The target is pyrimidine/purine nucleoside phosphorylase from Gammaproteobacteria, an enzyme that uses phosphate to split nucleosides; the sequence shown may be a single domain of it.

Target sequence: MPEINQYFDGQVVSIAYQGEHLATTVGVMQSGRYTFNTTQHETMSIIDGEVRVKFAQHTEFTRFSSGSQFQVEADSQFDIEVLRPSAYLCTYS

Look at the site first. It is mostly strand surface, with a little loop. Aromatic side chains (Tyr7, Phe8, Phe36, Tyr92) lie among small ones (Ala16, Ala23, Thr25), polar Asn37 and Thr39 sit nearby, and three acids, Glu3, Glu42 and Asp75, add negative charge.

The binder is a nanobody, a single antibody domain, numbered here straight along its chain.

Starting binder: QVQLVESGGGLVQAGGSLRLSCAASESISSFNAMGWFRQAPGPEREFVATIRKSDGRTYYRNSVKGRFTISRDNAKNTVYLQMNNMKPEDTAVYYCAASNGFRPLNEEDYKYWGQGTQVTVSS

Here is the predicted structure of the unmutated complex.
């Protein structure tokens, strides 16, 4: 059964499920800035939207728009600036 | 309705030990992670420890690593925080929390929270 989660007073809403190969979340983020610490390797796909992401050990943000994808290592951190309401899919490995 | 109830808080001398318990109203094996957070006066609530259901792996805030141990007892539906060699800096309200997300080091990942138990470490 899918799990519905809300974060940041409803600014980020996700649905978690077991995908064909990996645990997966699909969600929507309102514009804003968020920081996440990872325990698993994550692959984040921007379905519709625009974000800027700063990875651990990096000093600059990298832009990702609709149709783009980025990865974050397990046991790491990323800062994400959501420039406009954005939809995403994230897998955990 | 998931309910989490903390117990075991109190006053302890610096260098002493205290064990917190968190009883859950549902099976704790139904959550992806259970953890402990704390809030001292003024600063934001901070992560202390979490235990992941899938493999039992534990994570700790650096300042408590080696002094605190999180554990679980599925039969008793209880998660514990053993706090050894306590310091005045550990004084805070401690909260138990449960998550069905995948990012258990982040406070936002936790949907269910206890009401908190006060821990005070005197010098």
């Amino acid at each position: 059964m899918p799990e519905i989660n809300q974060y940041f007073d409803g600014q980020v809403v996700s649905i978690a499920y077991q995908g064909e190969h990996l645990a997966t979340t699909v969600g929507v983020m309102q514009s804003g800035r968020y920081t996440f610490n990872t325990t698993q390797h994550e692959t984040m796909s921007i379905i519709d939207g625009e974000v800027r992401v700063k990875f651990a050990q990096h000093t600059e943000f990298t832009r990702f728009s609709s149709g783009s994808q980025f990865q974050v290592e397990a046991d790491s951190q990323f800062d994400i600036e959501v420039l406009r309401p954005s939809a995403y899919l994230c897998t955990y490995s | 309705q998931v309910q989490l109830v903390e117990s075991g808080g109190g006053l302890v001398q610096a260098g002493g030990s205290l064990r917190l318990s968190c009883a859950a109203s549902e099976s704790i094996s139904s959550f992806n992670a259970m953890g402990w957070f704390r809030q001292a006066p003024g600063p934001e609530r901070e992560f202390v420890a979490t235990i992941r259901k899938s493999d039992g792996r534990t994570y700790y805030r650096n300042s408590v690593k080696g002094r605190f141990t999180i554990s679980r007892d599925n039969a008793k539906n209880t998660v514990y925080l053993q706090m050894n060699n306590m310091k005045p800096e550990d004084t805070a309200v401690y909260y138990c929390a449960a998550s069905n997300g995948f990012r258990p080091l982040n406070e936002e990942d936790y949907k269910y929270w206890g009401q908190g138990t006060q821990v005070t470490v005197s010098s």

Two binder loops do the work. From CDR2, Arg52 hydrogen-bonds to the target's Thr39, Arg57 forms a salt bridge with Asp75, and Tyr59 rests against Thr39. From CDR3, Phe102 covers Ala16, Ala23, Thr25 and Tyr92, while its neighbours from Asn100 to Lys111 reach the rest of the site. Each structure and each effect on binding below is computed, not measured: it reflects how a structure prediction model judged the interface. The starting binder is our first current lead, and each variant is compared with the lead of its moment.

Problem: Would you expect p.Arg57Leu/p.Leu105Ile, one replacement in CDR2 and one in CDR3, to help this binder engage the target?

Solution: No, the pair is predicted to hinder engagement badly, and the current lead stays. In the lead, Arg57 pairs with the target's Asp75, and Leu105 packs against Asn37 and Thr39. In the variant, neither new side chain is placed with confidence. Leucine has no charge to offer Asp75, which probably hurts, but the two replacements came together and their shares can't be separated.

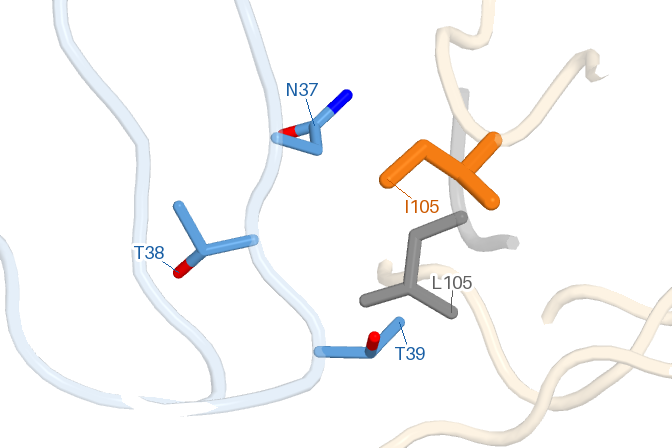
Close-up of p.Leu105Ile near the target's Asn37, Thr38 and Thr39, with the old side chain in gray, the new one in orange and the target's residues in blue. Here and below, any dashes link polar atoms that lie close in one sampled model; only those that persist from model to model count as bonds in the text.

Problem: How does p.Tyr59Leu, in CDR2, change affinity for the target?

Solution: It probably lowers it, by a plain margin, so the lead is unchanged. Tyr59 lies against the target's Thr39, and the model finds no trustworthy position for leucine there. Leucine is greasy but lacks the broad aromatic ring, which may be what this contact uses.

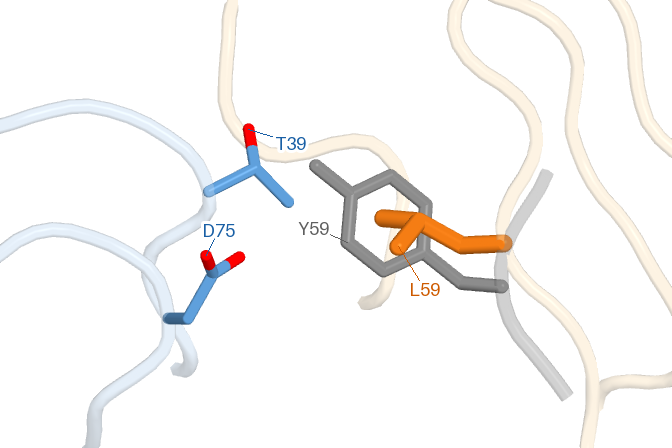
Close-up of p.Tyr59Leu beside the target's Thr39 and Asp75.

Problem: Explain what p.Arg103His, in CDR3, does to the binding of the binder.

Solution: It is predicted to enhance binding, and the variant becomes the current lead. Arg103 packed on the target's Phe36 and formed a salt bridge with Glu42. His103 still packs on Phe36, now packs on Glu42 too, and holds that acid by a hydrogen bond. Elsewhere, the binder's Arg52 gains a hydrogen bond to the backbone of Thr39, and Asn106 gains one to the backbone of Thr35. Perhaps histidine suits a spot that is part aromatic, part acidic, being both ring-shaped and polar.

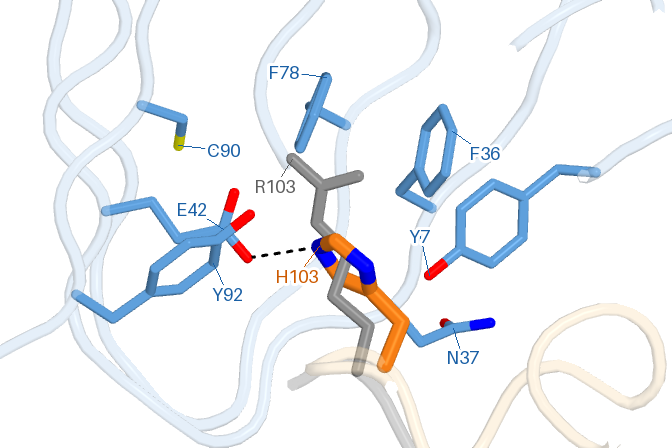
Close-up of p.Arg103His with the target's Tyr7, Phe36, Asn37, Glu42, Phe78, Cys90 and Tyr92.

Problem: Would you expect p.His103Leu, at that same position, to help this binder engage the target?

Solution: No, it is predicted to hinder engagement severely, and the lead keeps His103. The histidine's packing on the target's Phe36 and its hydrogen bond to Glu42 give way to a leucine the model can't place reliably. Leucine could suit Phe36, but it can't hydrogen-bond to Glu42, a likely part of the loss.

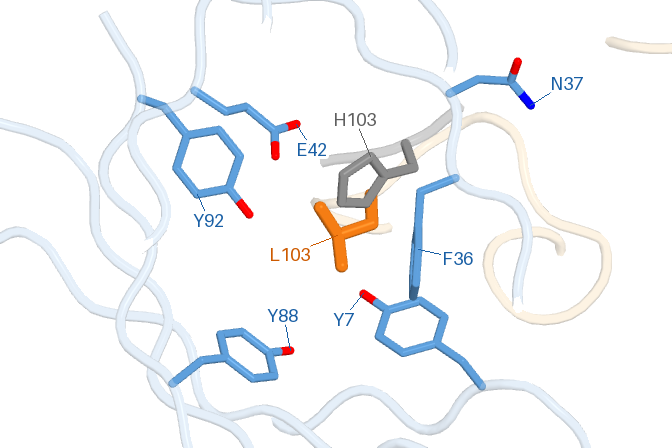
Close-up of p.His103Leu with the target's Tyr7, Phe36, Asn37, Glu42, Tyr88 and Tyr92.

Problem: How does p.Phe102Pro/p.Asn106Pro, a double replacement in CDR3, change affinity for the target?

Solution: It probably lowers it a great deal, and the lead stands. Phe102 covers the target's Ala16, Ala23, Thr25 and Tyr92. Asn106 hydrogen-bonds to the backbone of Thr35 and Asn37 and to the side chain of Asn37. Neither proline gets a dependable placement. Proline's side chain has neither an aromatic ring nor a hydrogen-bonding group, so both sets of contacts probably suffer, though the pair doesn't show which loss matters more.

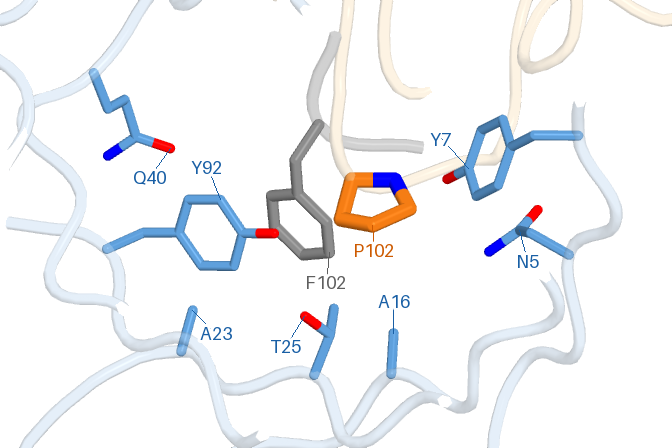
Close-up of p.Phe102Pro with the target's Asn5, Tyr7, Ala16, Ala23, Thr25, Gln40 and Tyr92.

Problem: Explain what p.Leu105Asn, in CDR3, does to the binding of the binder.

Solution: It is predicted to impair binding strongly, so the lead is kept. Leu105 packs on the target's Asn37 and Thr39, and the model is unsure where asparagine would go. The likely reason is polarity: asparagine gives up leucine's greasy surface. This time the replacement stands alone, so the loss belongs to position 105.

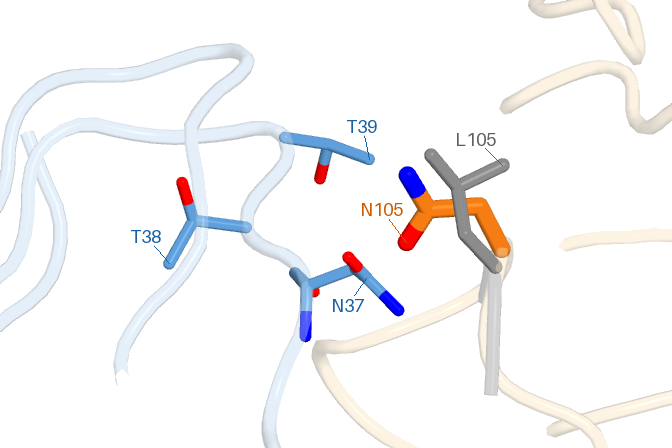
Close-up of p.Leu105Asn with the target's Asn37, Thr38 and Thr39.

Problem: Would you expect p.Asn100Ser/p.His103Tyr, both in CDR3, to help this binder engage the target?

Solution: No, the model expects it to hinder engagement greatly, and the lead remains. Asn100 packs on the target's Glu3, while His103 packs on Phe36 and Glu42 and hydrogen-bonds to Glu42. Confidence in both positions is lost. Tyrosine is aromatic and polar too, so simple chemistry doesn't explain the result, and the pair doesn't say which replacement is to blame.

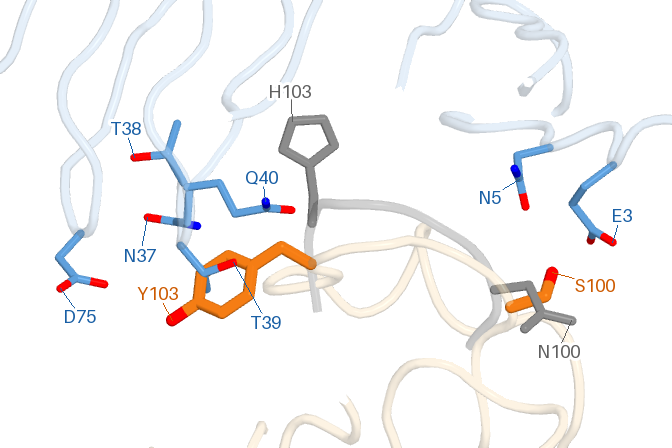
Close-up of p.Asn100Ser and p.His103Tyr, laid onto the earlier design's pose, with the target's Glu3, Asn5, Asn37, Thr38, Thr39, Gln40 and Asp75.

Problem: How does p.Asn106Asp/p.Glu108Val, again in CDR3, change affinity for the target?

Solution: It probably raises it by a large margin, and this variant is the new current lead. Asp106 keeps the hydrogen bonds to the target's Asn37, side chain and backbone, and packs on Phe36 and Asn37, but the bond to the backbone of Thr35 is gone. Val108 packs on Tyr7 and Phe8, just as Glu108 did. Arg52 gains a hydrogen bond to Thr39, while the binder's Asp109 loses its hold on Tyr7. Uncharged valine probably sits more easily against two aromatic residues than glutamate does, but the credit can't be divided between the two replacements.

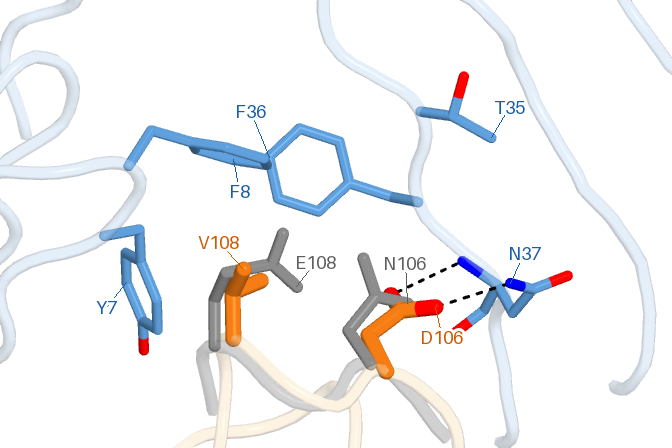
Close-up of p.Asn106Asp and p.Glu108Val with the target's Tyr7, Phe8, Thr35, Phe36 and Asn37.

Problem: Explain what p.Phe102His/p.Asp109Tyr, in CDR3, does to the binding of the binder.

Solution: It is predicted to impair binding heavily, and the lead holds. His102 still packs on the target's Tyr92 but loses Ala16, Ala23 and Thr25. Tyr109 gains packing on Tyr7 and Phe36, where Asp109 made only slight contact with Tyr7, and Asn100 gains a hydrogen bond to Glu3. The gains evidently don't make up the difference. Histidine's smaller, more polar ring may cover the small residues poorly, though Tyr109 could also be at fault.

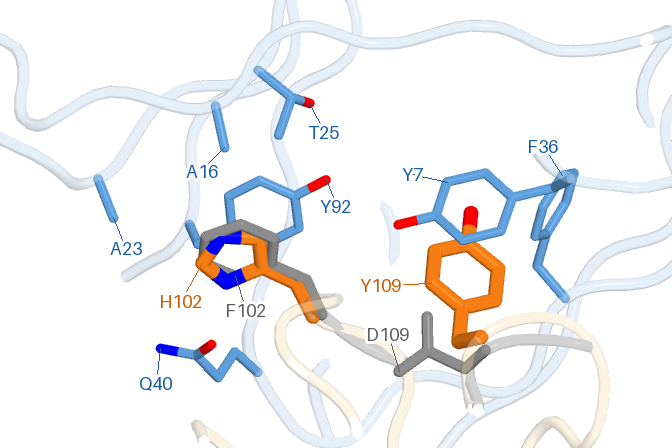
Close-up of p.Phe102His and p.Asp109Tyr with the target's Tyr7, Ala16, Ala23, Thr25, Phe36, Gln40 and Tyr92.

Problem: Would you expect p.Gly101Glu/p.Phe102Tyr, two neighbours in CDR3, to help this binder engage the target?

Solution: No, it is predicted to hinder engagement sharply, so the lead doesn't change. Gly101 only grazes the target's Asn5 and Tyr7, while Phe102 covers Ala16, Ala23, Thr25 and Tyr92. The model trusts neither new placement. Glutamate brings both bulk and charge where there was no side chain, a plausible source of trouble, but this pair alone can't prove it.

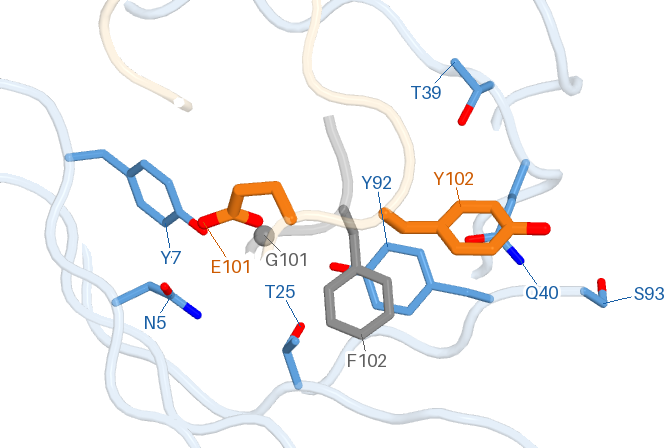
Close-up of p.Gly101Glu and p.Phe102Tyr, laid onto the earlier design's pose, with the target's Asn5, Tyr7, Thr25, Thr39, Gln40, Tyr92 and Ser93.

Problem: How does p.Gly101Asn, on its own, change affinity for the target?

Solution: It probably lowers it by a wide margin, and the lead is retained. Glycine's light touch on the target's Asn5 and Tyr7 is replaced by an asparagine with no reliable position. Asparagine is uncharged, so charge isn't needed to explain this loss; added size is the likelier cause.

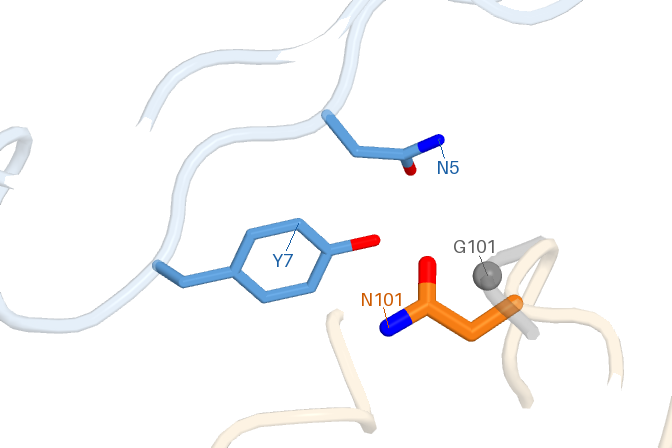
Close-up of p.Gly101Asn, laid onto the earlier design's pose, with the target's Asn5 and Tyr7.

Problem: Explain what p.Asp106Ser, in CDR3, does to the binding of the binder.

Solution: It is predicted to impair binding severely, and the lead keeps Asp106. The aspartate's packing on the target's Phe36 and Asn37 and its hydrogen bonds to Asn37 disappear, with no lasting contact from serine. Val108 also loses Phe8, although Asp109 gains a hydrogen bond to Tyr7. Serine is polar but shorter, so it may simply not reach.

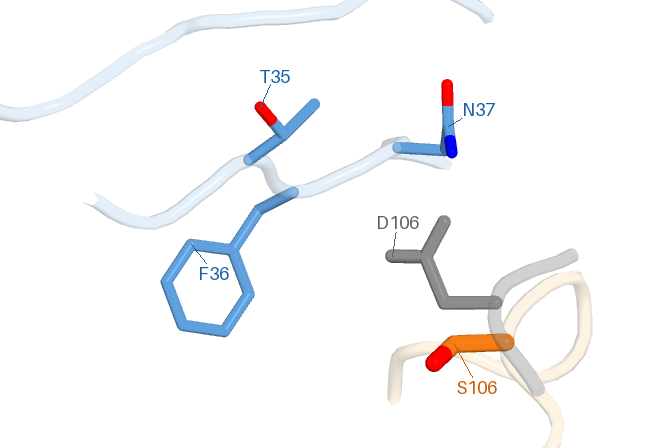
Close-up of p.Asp106Ser with the target's Thr35, Phe36 and Asn37.

Problem: Would you expect p.Phe102Gln/p.His103Thr, side by side in CDR3, to help this binder engage the target?

Solution: No, it is predicted to hinder engagement very markedly, and the lead stays put. At stake are Phe102's packing on the target's Ala16, Ala23, Thr25 and Tyr92, and His103's contacts with Phe36 and Glu42. Neither newcomer settles convincingly. Both replacements remove a ring, which probably costs packing, but their effects remain tangled.

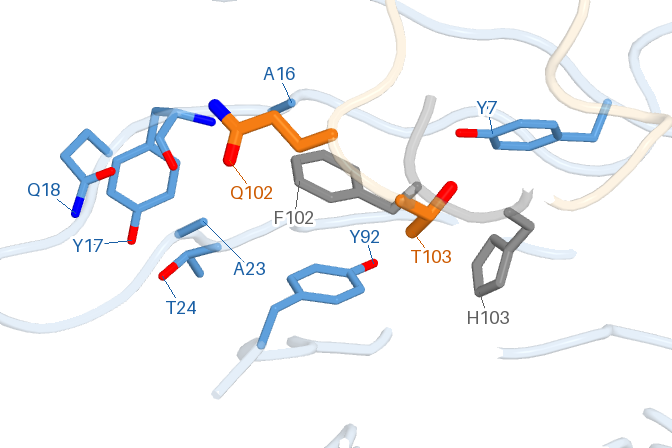
Close-up of p.Phe102Gln and p.His103Thr with the target's Tyr7, Ala16, Tyr17, Gln18, Ala23, Thr24 and Tyr92.

Problem: How does p.Arg52Lys/p.Gly101Phe, one replacement in CDR2 and one in CDR3, change affinity for the target?

Solution: It probably lowers it substantially, so the lead goes on unaltered. Arg52 hydrogen-bonds to the target's Thr39, and Gly101 brushes Asn5 and Tyr7; the model is confident of neither replacement. Phenylalanine is far bulkier than glycine, and asparagine already fared badly there alone, so position 101 is a fair suspect. The part played by lysine remains unknown.

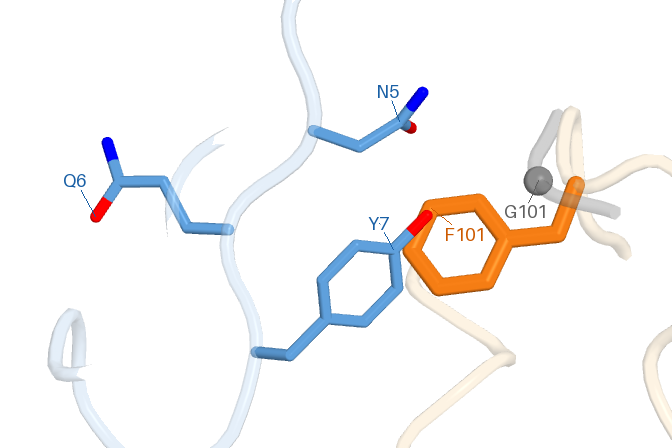
Close-up of p.Gly101Phe, laid onto the earlier design's pose, with the target's Asn5, Gln6 and Tyr7.

Problem: Explain what p.Asn100Leu, in CDR3, does to the binding of the binder.

Solution: It is predicted to leave binding about unchanged, and the lead is kept. Asn100 packs on the target's Glu3, and so does Leu100. Since a polar and a greasy side chain do equally well, this contact probably asks little of its chemistry.

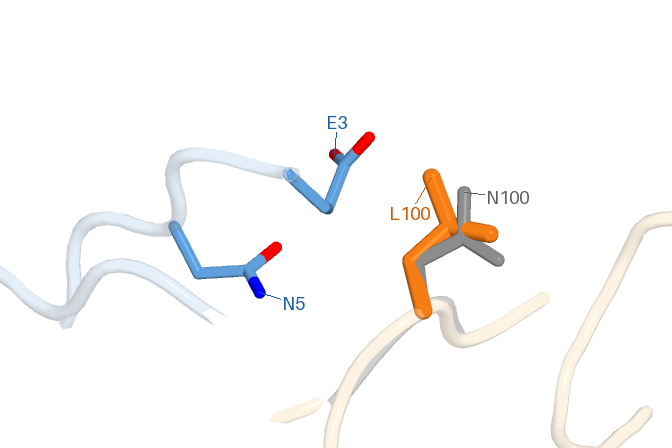
Close-up of p.Asn100Leu with the target's Glu3 and Asn5.

Problem: Would you expect p.Phe102Tyr, now without a partner, to help this binder engage the target?

Solution: No, engagement seems about unaffected in the prediction, and the lead stays as it is. Tyr102 still packs on the target's Ala23, Thr25 and Tyr92, giving up only Ala16. The large aromatic ring remains, which probably matters most. Look back at p.Gly101Glu/p.Phe102Tyr: with tyrosine tolerated here, suspicion shifts towards the glutamate.

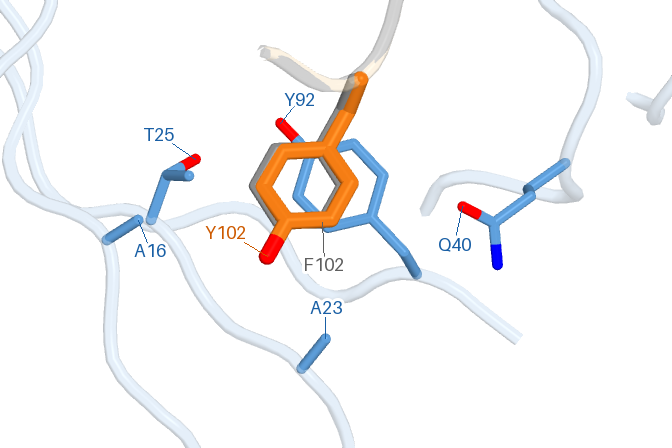
Close-up of p.Phe102Tyr with the target's Ala16, Ala23, Thr25, Gln40 and Tyr92.

The best design overall is therefore the lead set by p.Asn106Asp/p.Glu108Val. It differs from the starting binder by p.Arg103His/p.Asn106Asp/p.Glu108Val, and its binding is predicted to be far better.

Final binder: QVQLVESGGGLVQAGGSLRLSCAASESISSFNAMGWFRQAPGPEREFVATIRKSDGRTYYRNSVKGRFTISRDNAKNTVYLQMNNMKPEDTAVYYCAASNGFHPLDEVDYKYWGQGTQVTVSS

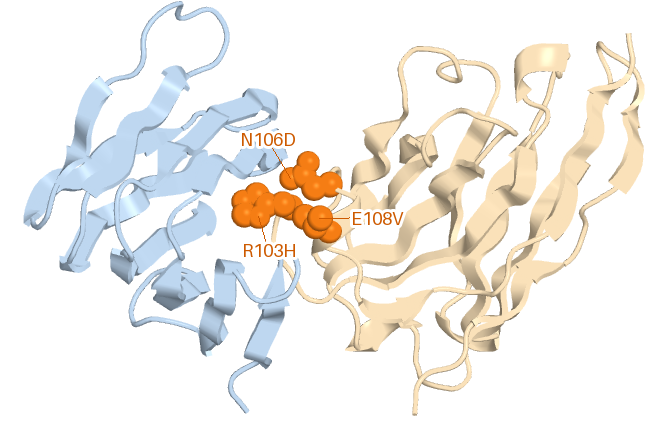
The whole final complex, with the target in pale blue, the binder in pale orange and the side chains that differ from the start as orange spheres.

So what does this target want from a binder, as far as the predictions go? They favor a CDR3 that carries most of the interface. Position 102 needs a large aromatic side chain over Ala16, Ala23, Thr25 and Tyr92: phenylalanine and tyrosine do equally well, while histidine, glutamine and proline appear only in failed pairs. Position 103 favors histidine, facing Phe36 and Glu42; arginine serves less well and leucine fails. Position 105 favors leucine on Asn37 and Thr39, and polar asparagine is a poor substitute. Position 106 wants a side chain that can hydrogen-bond to Asn37. Aspartate does this in the best design and serine does not, but aspartate was never compared with asparagine alone. Valine at 108 suits Tyr7 and Phe8, though its own share of the gain is unproven.

Keep glycine at 101, where every larger residue tried came with a heavy predicted loss, asparagine even on its own. Position 100 is forgiving, at least towards leucine. In CDR2, keep Tyr59 against Thr39. Retaining Arg57 opposite Asp75 and Arg52 near Thr39 is sensible too, but more tentative, since each was changed only alongside another residue.